Designing a nanobody against an IrrE N-terminal-like domain

A phenylalanine on a strand of the target, a bacterial IrrE N-terminal-like domain-containing protein, offers its ring among other aromatic and aliphatic side chains, with aspartates in the loops nearby. The binder is a 112-residue nanobody.

Target sequence: MNIAKRKALEIVNQYGSNLQDILDAESIGIIEYPLVDRLKELYFGDFIVLKVGLPESERKELIAHALGHHFLHAGNHLAASSGAYSWDKLQERQAEVFAAYLLMPKLRLTTRHFQTSISNLVEDYGITEKFAGFRLKLLEAYKQ

Starting nanobody: EVQLVESGGGLVQAGGSLRLSCVASGITIENLALAWYRQPPGNERDWVATIVGDITKYADSVKGRFTVSRDNAKNTLYLQMNSLEPEDTATYYCWDISRDIWGQGTLVTVSS

Predicted complex (target, then binder):
Amino acid sequence: MNIAKRKALEIVNQYGSNLQDILDAESIGIIEYPLVDRLKELYFGDFIVLKVGLPESERKELIAHALGHHFLHAGNHLAASSGAYSWDKLQERQAEVFAAYLLMPKLRLTTRHFQTSISNLVEDYGITEKFAGFRLKLLEAYKQ
Amino acid sequence: EVQLVESGGGLVQAGGSLRLSCVASGITIENLALAWYRQPPGNERDWVATIVGDITKYADSVKGRFTVSRDNAKNTLYLQMNSLEPEDTATYYCWDISRDIWGQGTLVTVSS
């Protein structure tokens, strides 16, 4: 079983899927700041700094992503990579997998049509189409 | 053209202090997420400190000895380094996180 998937499901089992409940349990604060350019999020252990004005769907995904680093990589994720091709890309993939299972731990699809399933997930979970598509690919890969 | 230029490095005895400067041109430093990194001889770059707005964060190895700050009027990021140790010997770089732009570095040598 993928380690990021396993950890996300453990957290859901322990605290539920409500992001604020998890943040409270881990004593993590949210600070909104006018980050510039493409930078949308920084994780500092006891704070997550989010760019002001992001849609709620994107905020959810970024918080879940930062929690992935918190639970899987704590203490070593600060700022974007310096351009090195290292296992940092693996850590980012793990945080993405963690976020997908944290927000959507179990899927009950009502159709086999891929694009209709994406639209339903976007509506049901309030997430982006890209994120819904990613979660569906994980369902195909991991059968859950 | 956006540039970051570090200065203030040099030779200092253990226990001494230095203040590094990183002057930005072509951008306004205010509201940027900025960091200091260092590269010890023959090693990889290590994170030192980050500043965004009022928030500062430090690597454990420098906490309590180093202070990052910003002077918006001079468009300059600072790293105040106190109680220097030989292990602090490195080339110090400033980094604009948002644009992934690095300065050319300034060498700090701490002698015992």
């Amino acid at each position: 079983m993928n380690i990021a998937k396993r950890k996300a499901l453990e957290i859901v089992n322990q605290y539920g899927s409500n992001l604020q409940d998890i943040l409270d349990a881990e004593s993590i604060g949210i600070i909104e700041y006018p980050l510039v350019d493409r930078l949308k999020e920084l994780y500092f252990g006891d704070f997550i700094v989010l760019k002001v004005g992001l849609p709620e769907s994107e905020r959810k995904e970024l918080i879940a992503h930062a929690l992935g680093h918190h639970f899987l990589h704590a203490g070593n994720h600060l700022a974007a990579s310096s351009g090195a091709y290292s296992w940092d890309k693996l850590q980012e993939r793990q945080a993405e997998v963690f976020a997908a299972y944290l927000l959507m731990p179990k899927l009950r699809l009502t159709t086999r049509h891929f694009q209709t399933s994406i639209s339903n997930l976007v509506e049901d979970y309030g997430i982006t189409e890209k994120f819904a598509g990613f979660r569906l690919k994980l369902l195909e890969a991991y059968k859950q | 053209e956006v540039q970051l230029v570090e200065s203030g490095g040099g030779l200092v005895q253990a226990g001494g202090s230095l203040r590094l400067s990183c002057v930005a041109s072509g951008i306004t430093i205010e509201n940027l997420a900025l960091a200091w990194y260092r590269q010890p001889p023959g090693n990889e770059r290590d994170w030192v400190a980050t500043i965004v707005g009022d928030i500062t964060k430090y690597a454990d190895s420098v906490k309590g000895r180093f202070t990052v700050s910003r002077d918006n009027a001079k468009n300059t990021l600072y790293l105040q380094m106190n109680s220097l140790e030989p292990e602090d010997t490195a080339t110090y770089y400033c980094w604009d996180i948002s644009r992934d732009i690095w300065g050319q570095g300034t060498l700090v040598t701490v002698s015992s």

Every structure here, and every gain or loss in binding, is computed rather than measured. Residues are numbered sequentially along each chain, not by an antibody scheme.

At the start, the binder's CDR2 loop lies against that phenylalanine, Phe44, and against target Ile31, Tyr33 and Leu42, while CDR3 meets target Leu39. Binder Lys57 and Arg99 form salt bridges with target Asp46 and Asp37, respectively. Each variant mutates the template, meaning the best binder design so far.

1. Q: What is the expected effect of Leu32 to Ser, in CDR1? A: It is expected to enhance binding, and the variant becomes the template. Either side chain only grazes target Val36, and binder Arg99 loses its salt bridge to target Asp37. The contacts do not explain the gain, though a small residue may fit this edge more easily.

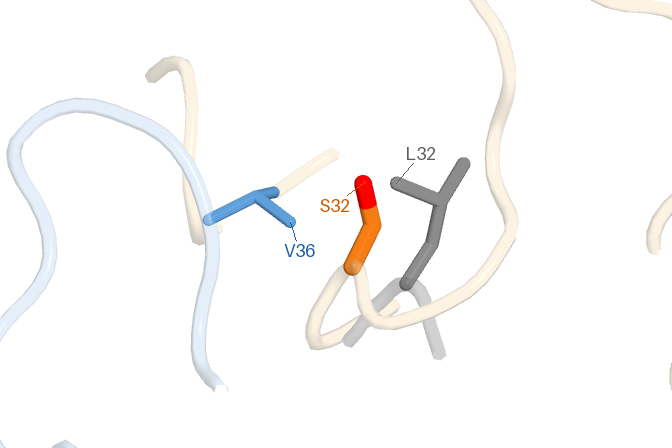
Leu32 to Ser beside target Val36, with the old side chain gray, the new one orange and the target blue. Throughout, dashed lines are the polar contacts of just the one model drawn; only those that persist from model to model count as bonds in the text.

2. Q: How does a variant with Ile55 to Leu in CDR2 and Ile97 to Arg in CDR3 bind? A: It is predicted to bind more tightly than the template, and both mutations carry forward. Leu55 keeps target Ile31 and Phe44 and adds Phe47. Where Ile97 only brushes target Leu39 and Leu42, Arg97 rests against Leu42 and hydrogen-bonds to the backbone of target Tyr85. Elsewhere, binder Trp47, Lys57 and Arg99 gain packing, while Gly53 loses a backbone hydrogen bond to target Tyr33. This variant alone cannot divide the credit.

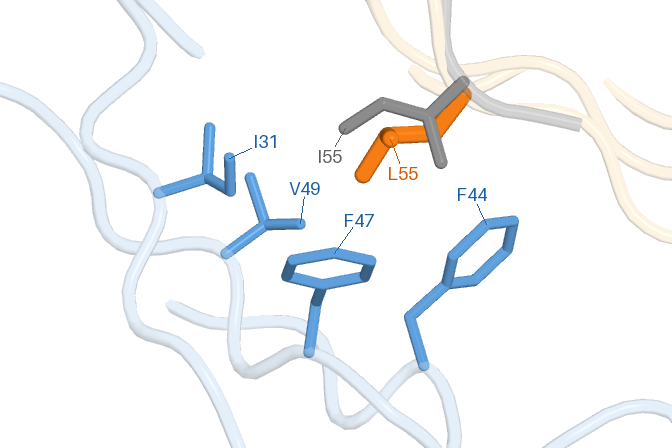
Ile55 to Leu among target Ile31, Phe44, Phe47 and Val49.

3. Q: Is Leu55 to Phe likely to reinforce the interaction? A: No, it is predicted to undermine it, so Leu55 stays. The ring meets the same target residues, Ile31, Phe44 and Phe47, but binder Val52, Lys57 and Arg99 lose their packing against target Leu42, Tyr85 and Asp37, respectively. The extra bulk may nudge the binder out of position.

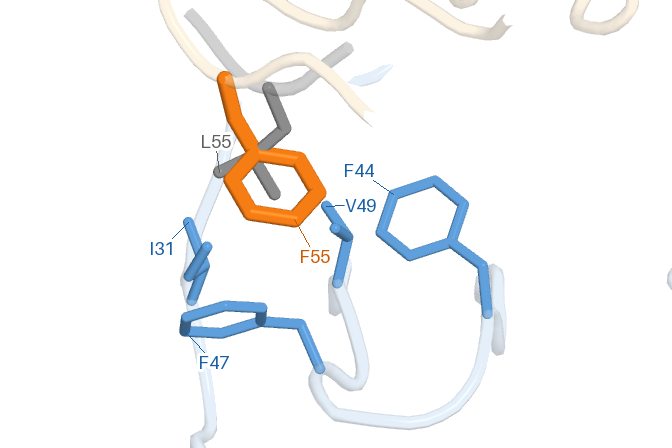
Leu55 to Phe among target Ile31, Phe44, Phe47 and Val49.

4. Q: Suppose Val52 to Met is present in CDR2. Is the nanobody a poorer binder? A: Yes, a much poorer one by prediction. Valine nestles among target Tyr33, Leu42, Phe44 and Val49. Methionine reaches target Leu35 but gives up Leu42 and Phe44, and binder Trp47, Lys57 and Ser98 also lose contacts. This hydrophobic patch seems to suit a compact side chain.

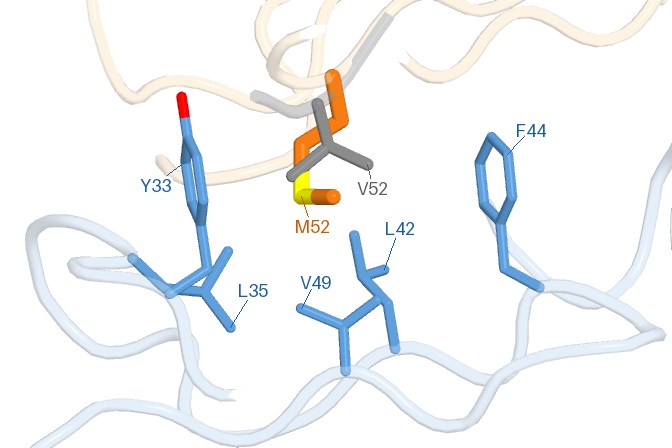
Val52 to Met with target Tyr33, Leu35, Leu42, Phe44 and Val49.

5. Q: Is the CDR2 pair Gly53 to Met and Leu55 to Tyr deleterious to binding? A: Yes, it is computed to be deleterious. Met53 lies against target Tyr33, which glycine hardly reaches, and Tyr55 keeps leucine's partners, so the contacts offer no clear cause. An aromatic residue at 55 may again be too bulky, but the two effects cannot be separated.

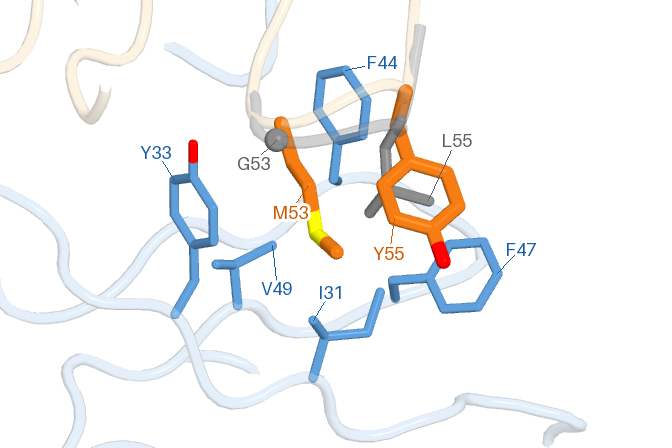
Gly53 to Met and Leu55 to Tyr with target Ile31, Tyr33, Phe44 and Phe47.

6. Q: Could Asn31 to Glu, in CDR1, cost the binder some grip? A: Yes, the modelled grip loosens greatly. Asn31 hydrogen-bonds to target Tyr33 and sits against both Tyr33 and Pro34, whereas glutamate rests on target Val36 instead. The binder's Lys57 salt bridge and Ser98 packing also disappear. A longer, charged side chain apparently cannot stand in for the short, neutral amide.

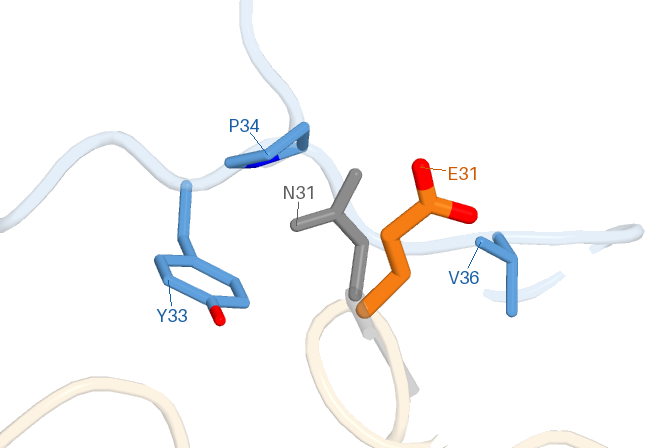
Asn31 to Glu near target Tyr33, Pro34 and Val36.

7. Q: What effect is expected from Ala33 to His in CDR1 together with Val52 to Met? A: They are expected to diminish binding sharply. In the template, Ala33 lightly touches target Leu39 and Leu42. The variant cannot be placed reliably on the target, so its contacts are unknown. Met52 is already costly alone, which leaves the histidine's part unclear.

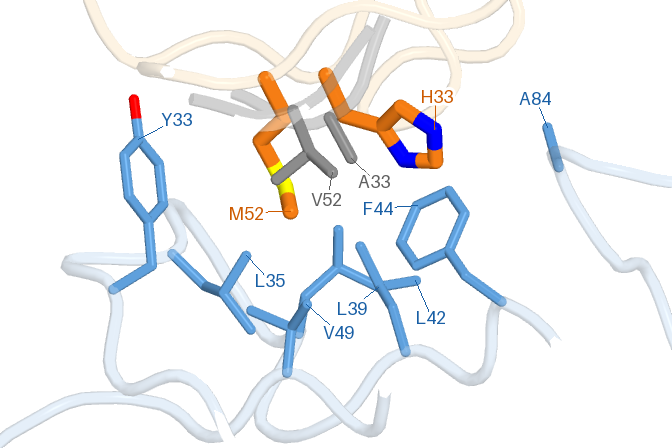
Ala33 to His and Val52 to Met with target Tyr33, Leu39, Leu42 and Phe44.

8. Q: How does the Gly53 to Ala variant compare with the template? A: It is predicted to bind more tightly, and it becomes the template. The added methyl group turns a glancing contact with target Tyr33 into packing, and binder Arg97 picks up target Ser86. Alanine probably fills a small gap beside the ring, and it may also steady the loop.

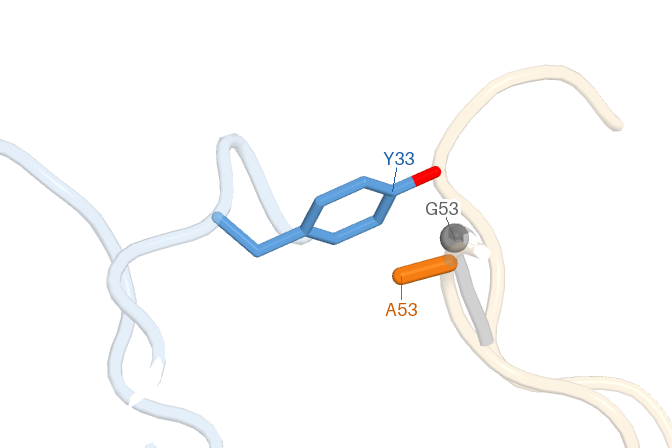
Gly53 to Ala beside target Tyr33.

9. Q: Is the interaction likely to be reinforced by Ser98 to Arg, in CDR3? A: No, it is predicted to be severely undermined. Serine fits against target Val36 and Leu39, while the arginine variant yields no trustworthy bound arrangement. There may be too little room at this target loop for so long a side chain.

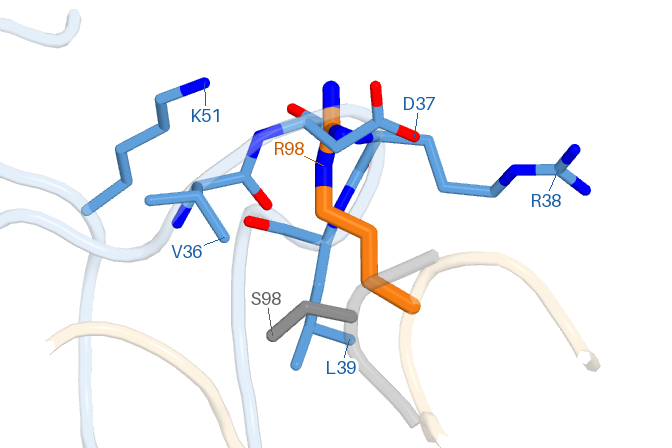
Ser98 to Arg, laid onto the template's pose, with target Val36, Asp37, Arg38, Leu39 and Lys51.

10. Q: Suppose the mutation is Ser98 to Thr. Does that make a poorer binder? A: Yes, a far poorer one is predicted. Threonine keeps serine's contacts with target Val36 and Leu39, so these do not explain the drop. Taken with the arginine variant, it suggests that even an extra methyl group is hard to accommodate here.

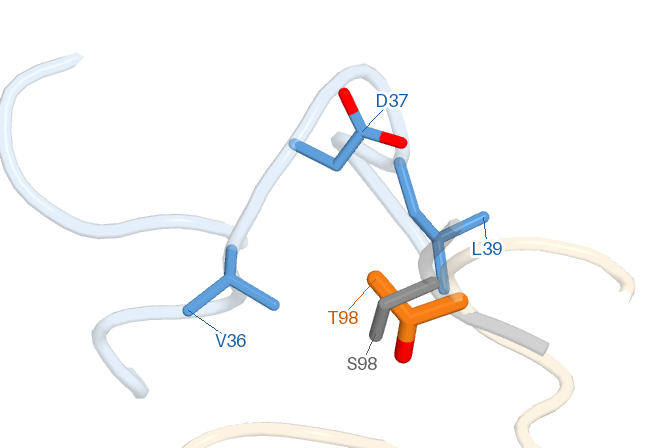
Ser98 to Thr near target Val36, Asp37 and Leu39.

11. Q: Are Thr56 to Ser in CDR2 and Arg99 to Trp in CDR3 deleterious together? A: Yes, the computed loss of binding is large. Either residue at 56 only skims target Phe44. Trp99 lies against target Val36 and Asp37 as arginine does, but binder Ser98 loses target Val36 and Leu39. Replacing a positive charge with a rigid ring beside an aspartate may be responsible, though neither mutation is tested alone.

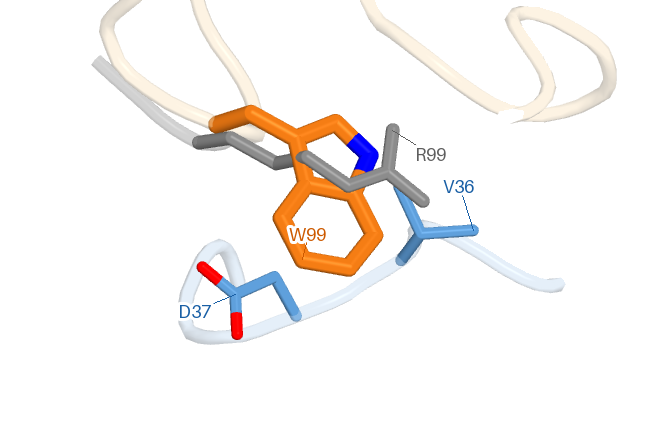
Arg99 to Trp beside target Val36 and Asp37.

12. Q: Could Leu55 to Ile cost the binder some of its hold? A: Yes, the predicted hold loosens greatly. Isoleucine still meets target Ile31, Phe44 and Phe47, but binder Val52 loses target Val49, Lys57 loses target Tyr85, and framework Trp47 trades target Ala84 for Ser81. Branching next to the backbone may shift CDR2. This reversal suggests that Leu55 contributes to the gain in variant 2.

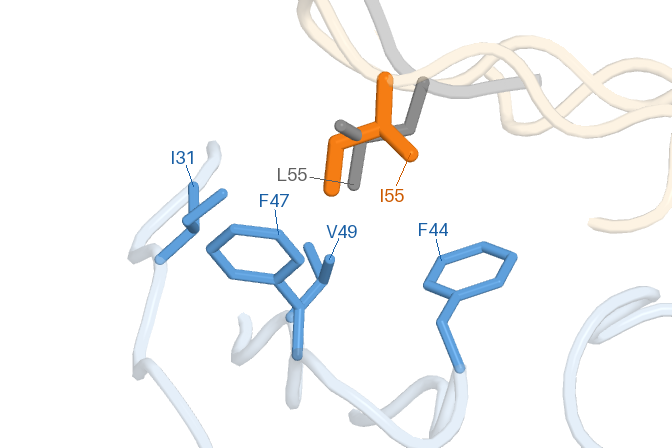
Leu55 to Ile among target Ile31, Phe44, Phe47 and Val49.

13. Q: What should be expected of Thr50 to Leu, in CDR2? A: It is expected to diminish binding. Both side chains lean on target Phe44, and binder Glu30 even gains a backbone hydrogen bond to target Tyr33. The contacts leave the loss unexplained.

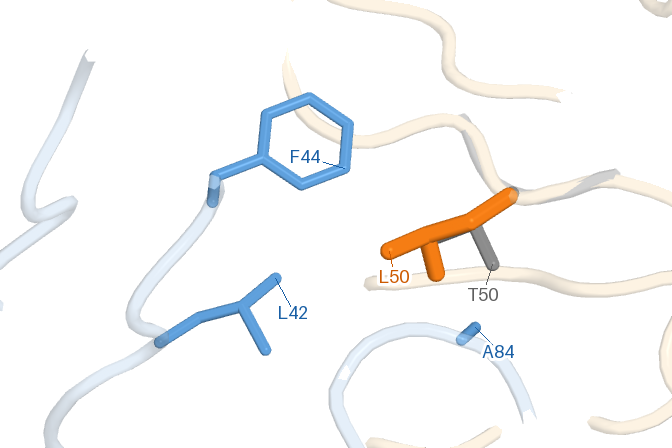
Thr50 to Leu with target Leu42, Phe44 and Ala84.

14. Q: How does Ser32 to Tyr bind compared with the template? A: Much more weakly, as modelled. Tyrosine presses against target Val36 and hydrogen-bonds to target Asp37, and the binder's Arg99 salt bridge returns. However, binder Asn31, Arg97 and Ser98 lose packing against target Tyr33, Ser86 and Val36, respectively. The ring seems to win its contacts at the expense of other residues.

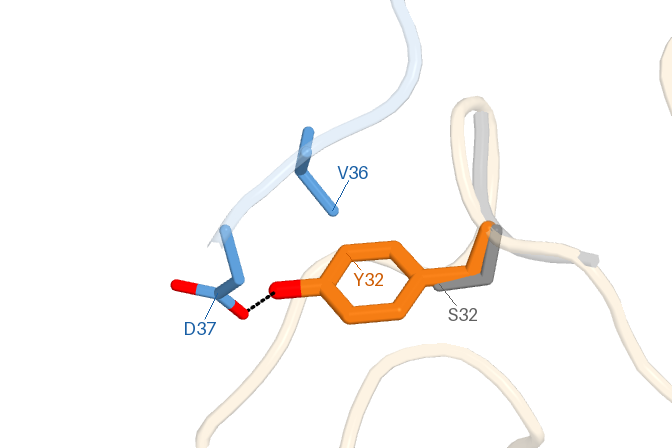
Ser32 to Tyr beside target Val36 and Asp37.

15. Q: Is Ser32 to Phe likely to strengthen the interaction? A: No, it is predicted to weaken it greatly. Phenylalanine settles on target Val36, which binder Ser98 loses. Binder Arg99 regains its salt bridge, but Lys57 loses its own and Arg97 leaves target Ser86. Leucine, tyrosine and phenylalanine all trail serine, which points to size as the problem.

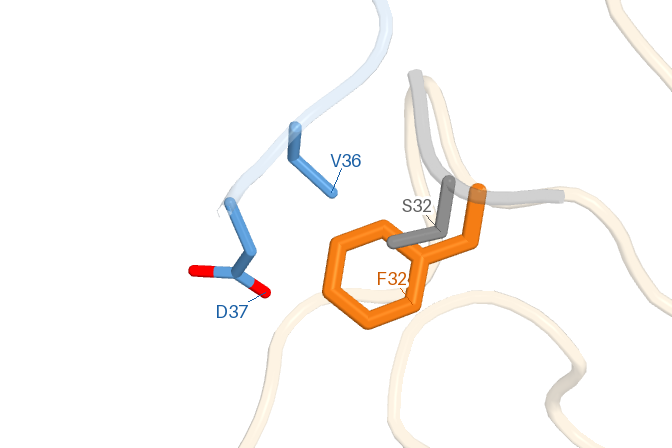
Ser32 to Phe beside target Val36 and Asp37.

16. Q: Suppose CDR2 carries Lys57 to Val. Does the nanobody become a poorer binder? A: Yes, it is predicted to be far poorer. Lysine lies along target Phe44 and Tyr85 and pairs its charge with target Asp46. Valine keeps only Phe44, and binder Trp47 and Arg97 lose target Ala84 and Ser86, respectively. Both reach and charge probably matter.

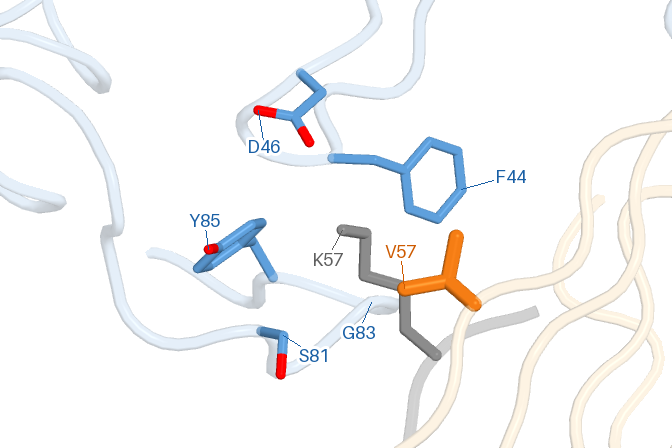
Lys57 to Val with target Phe44, Asp46 and Tyr85.

The best design is variant 8, which carries Leu32 to Ser, Gly53 to Ala, Ile55 to Leu and Ile97 to Arg. It is predicted to bind far better than the starting nanobody, and its interface is modelled with confidence.

Final nanobody: EVQLVESGGGLVQAGGSLRLSCVASGITIENSALAWYRQPPGNERDWVATIVADLTKYADSVKGRFTVSRDNAKNTLYLQMNSLEPEDTATYYCWDRSRDIWGQGTLVTVSS

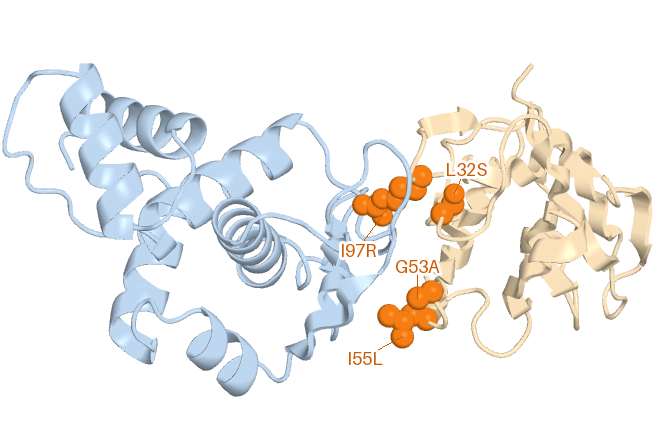
The final complex, with the target pale blue, the binder pale orange and the side chains that differ from the start as orange spheres.

For this target, the predictions favor a CDR2 that fits closely around target Phe44 and Tyr33, with threonine at binder position 50, compact valine at 52, alanine at 53 and leucine at 55. Polar side chains frame that core: the amide of binder Asn31 bonds to target Tyr33, and the long, positive Lys57 pairs with target Asp46. Binder Arg97, never tested alone, joins framework Trp47 along the target stretch from Gly83 to Ser86. By the target loop from Val36 to Leu39, the predictions favor small serines at binder positions 32 and 98, with Arg99 retained. They disfavor added bulk at 32, 50, 52 and 98, aromatic rings or isoleucine at 55, glutamate at 31 and valine at 57, even where the new side chain makes a contact of its own.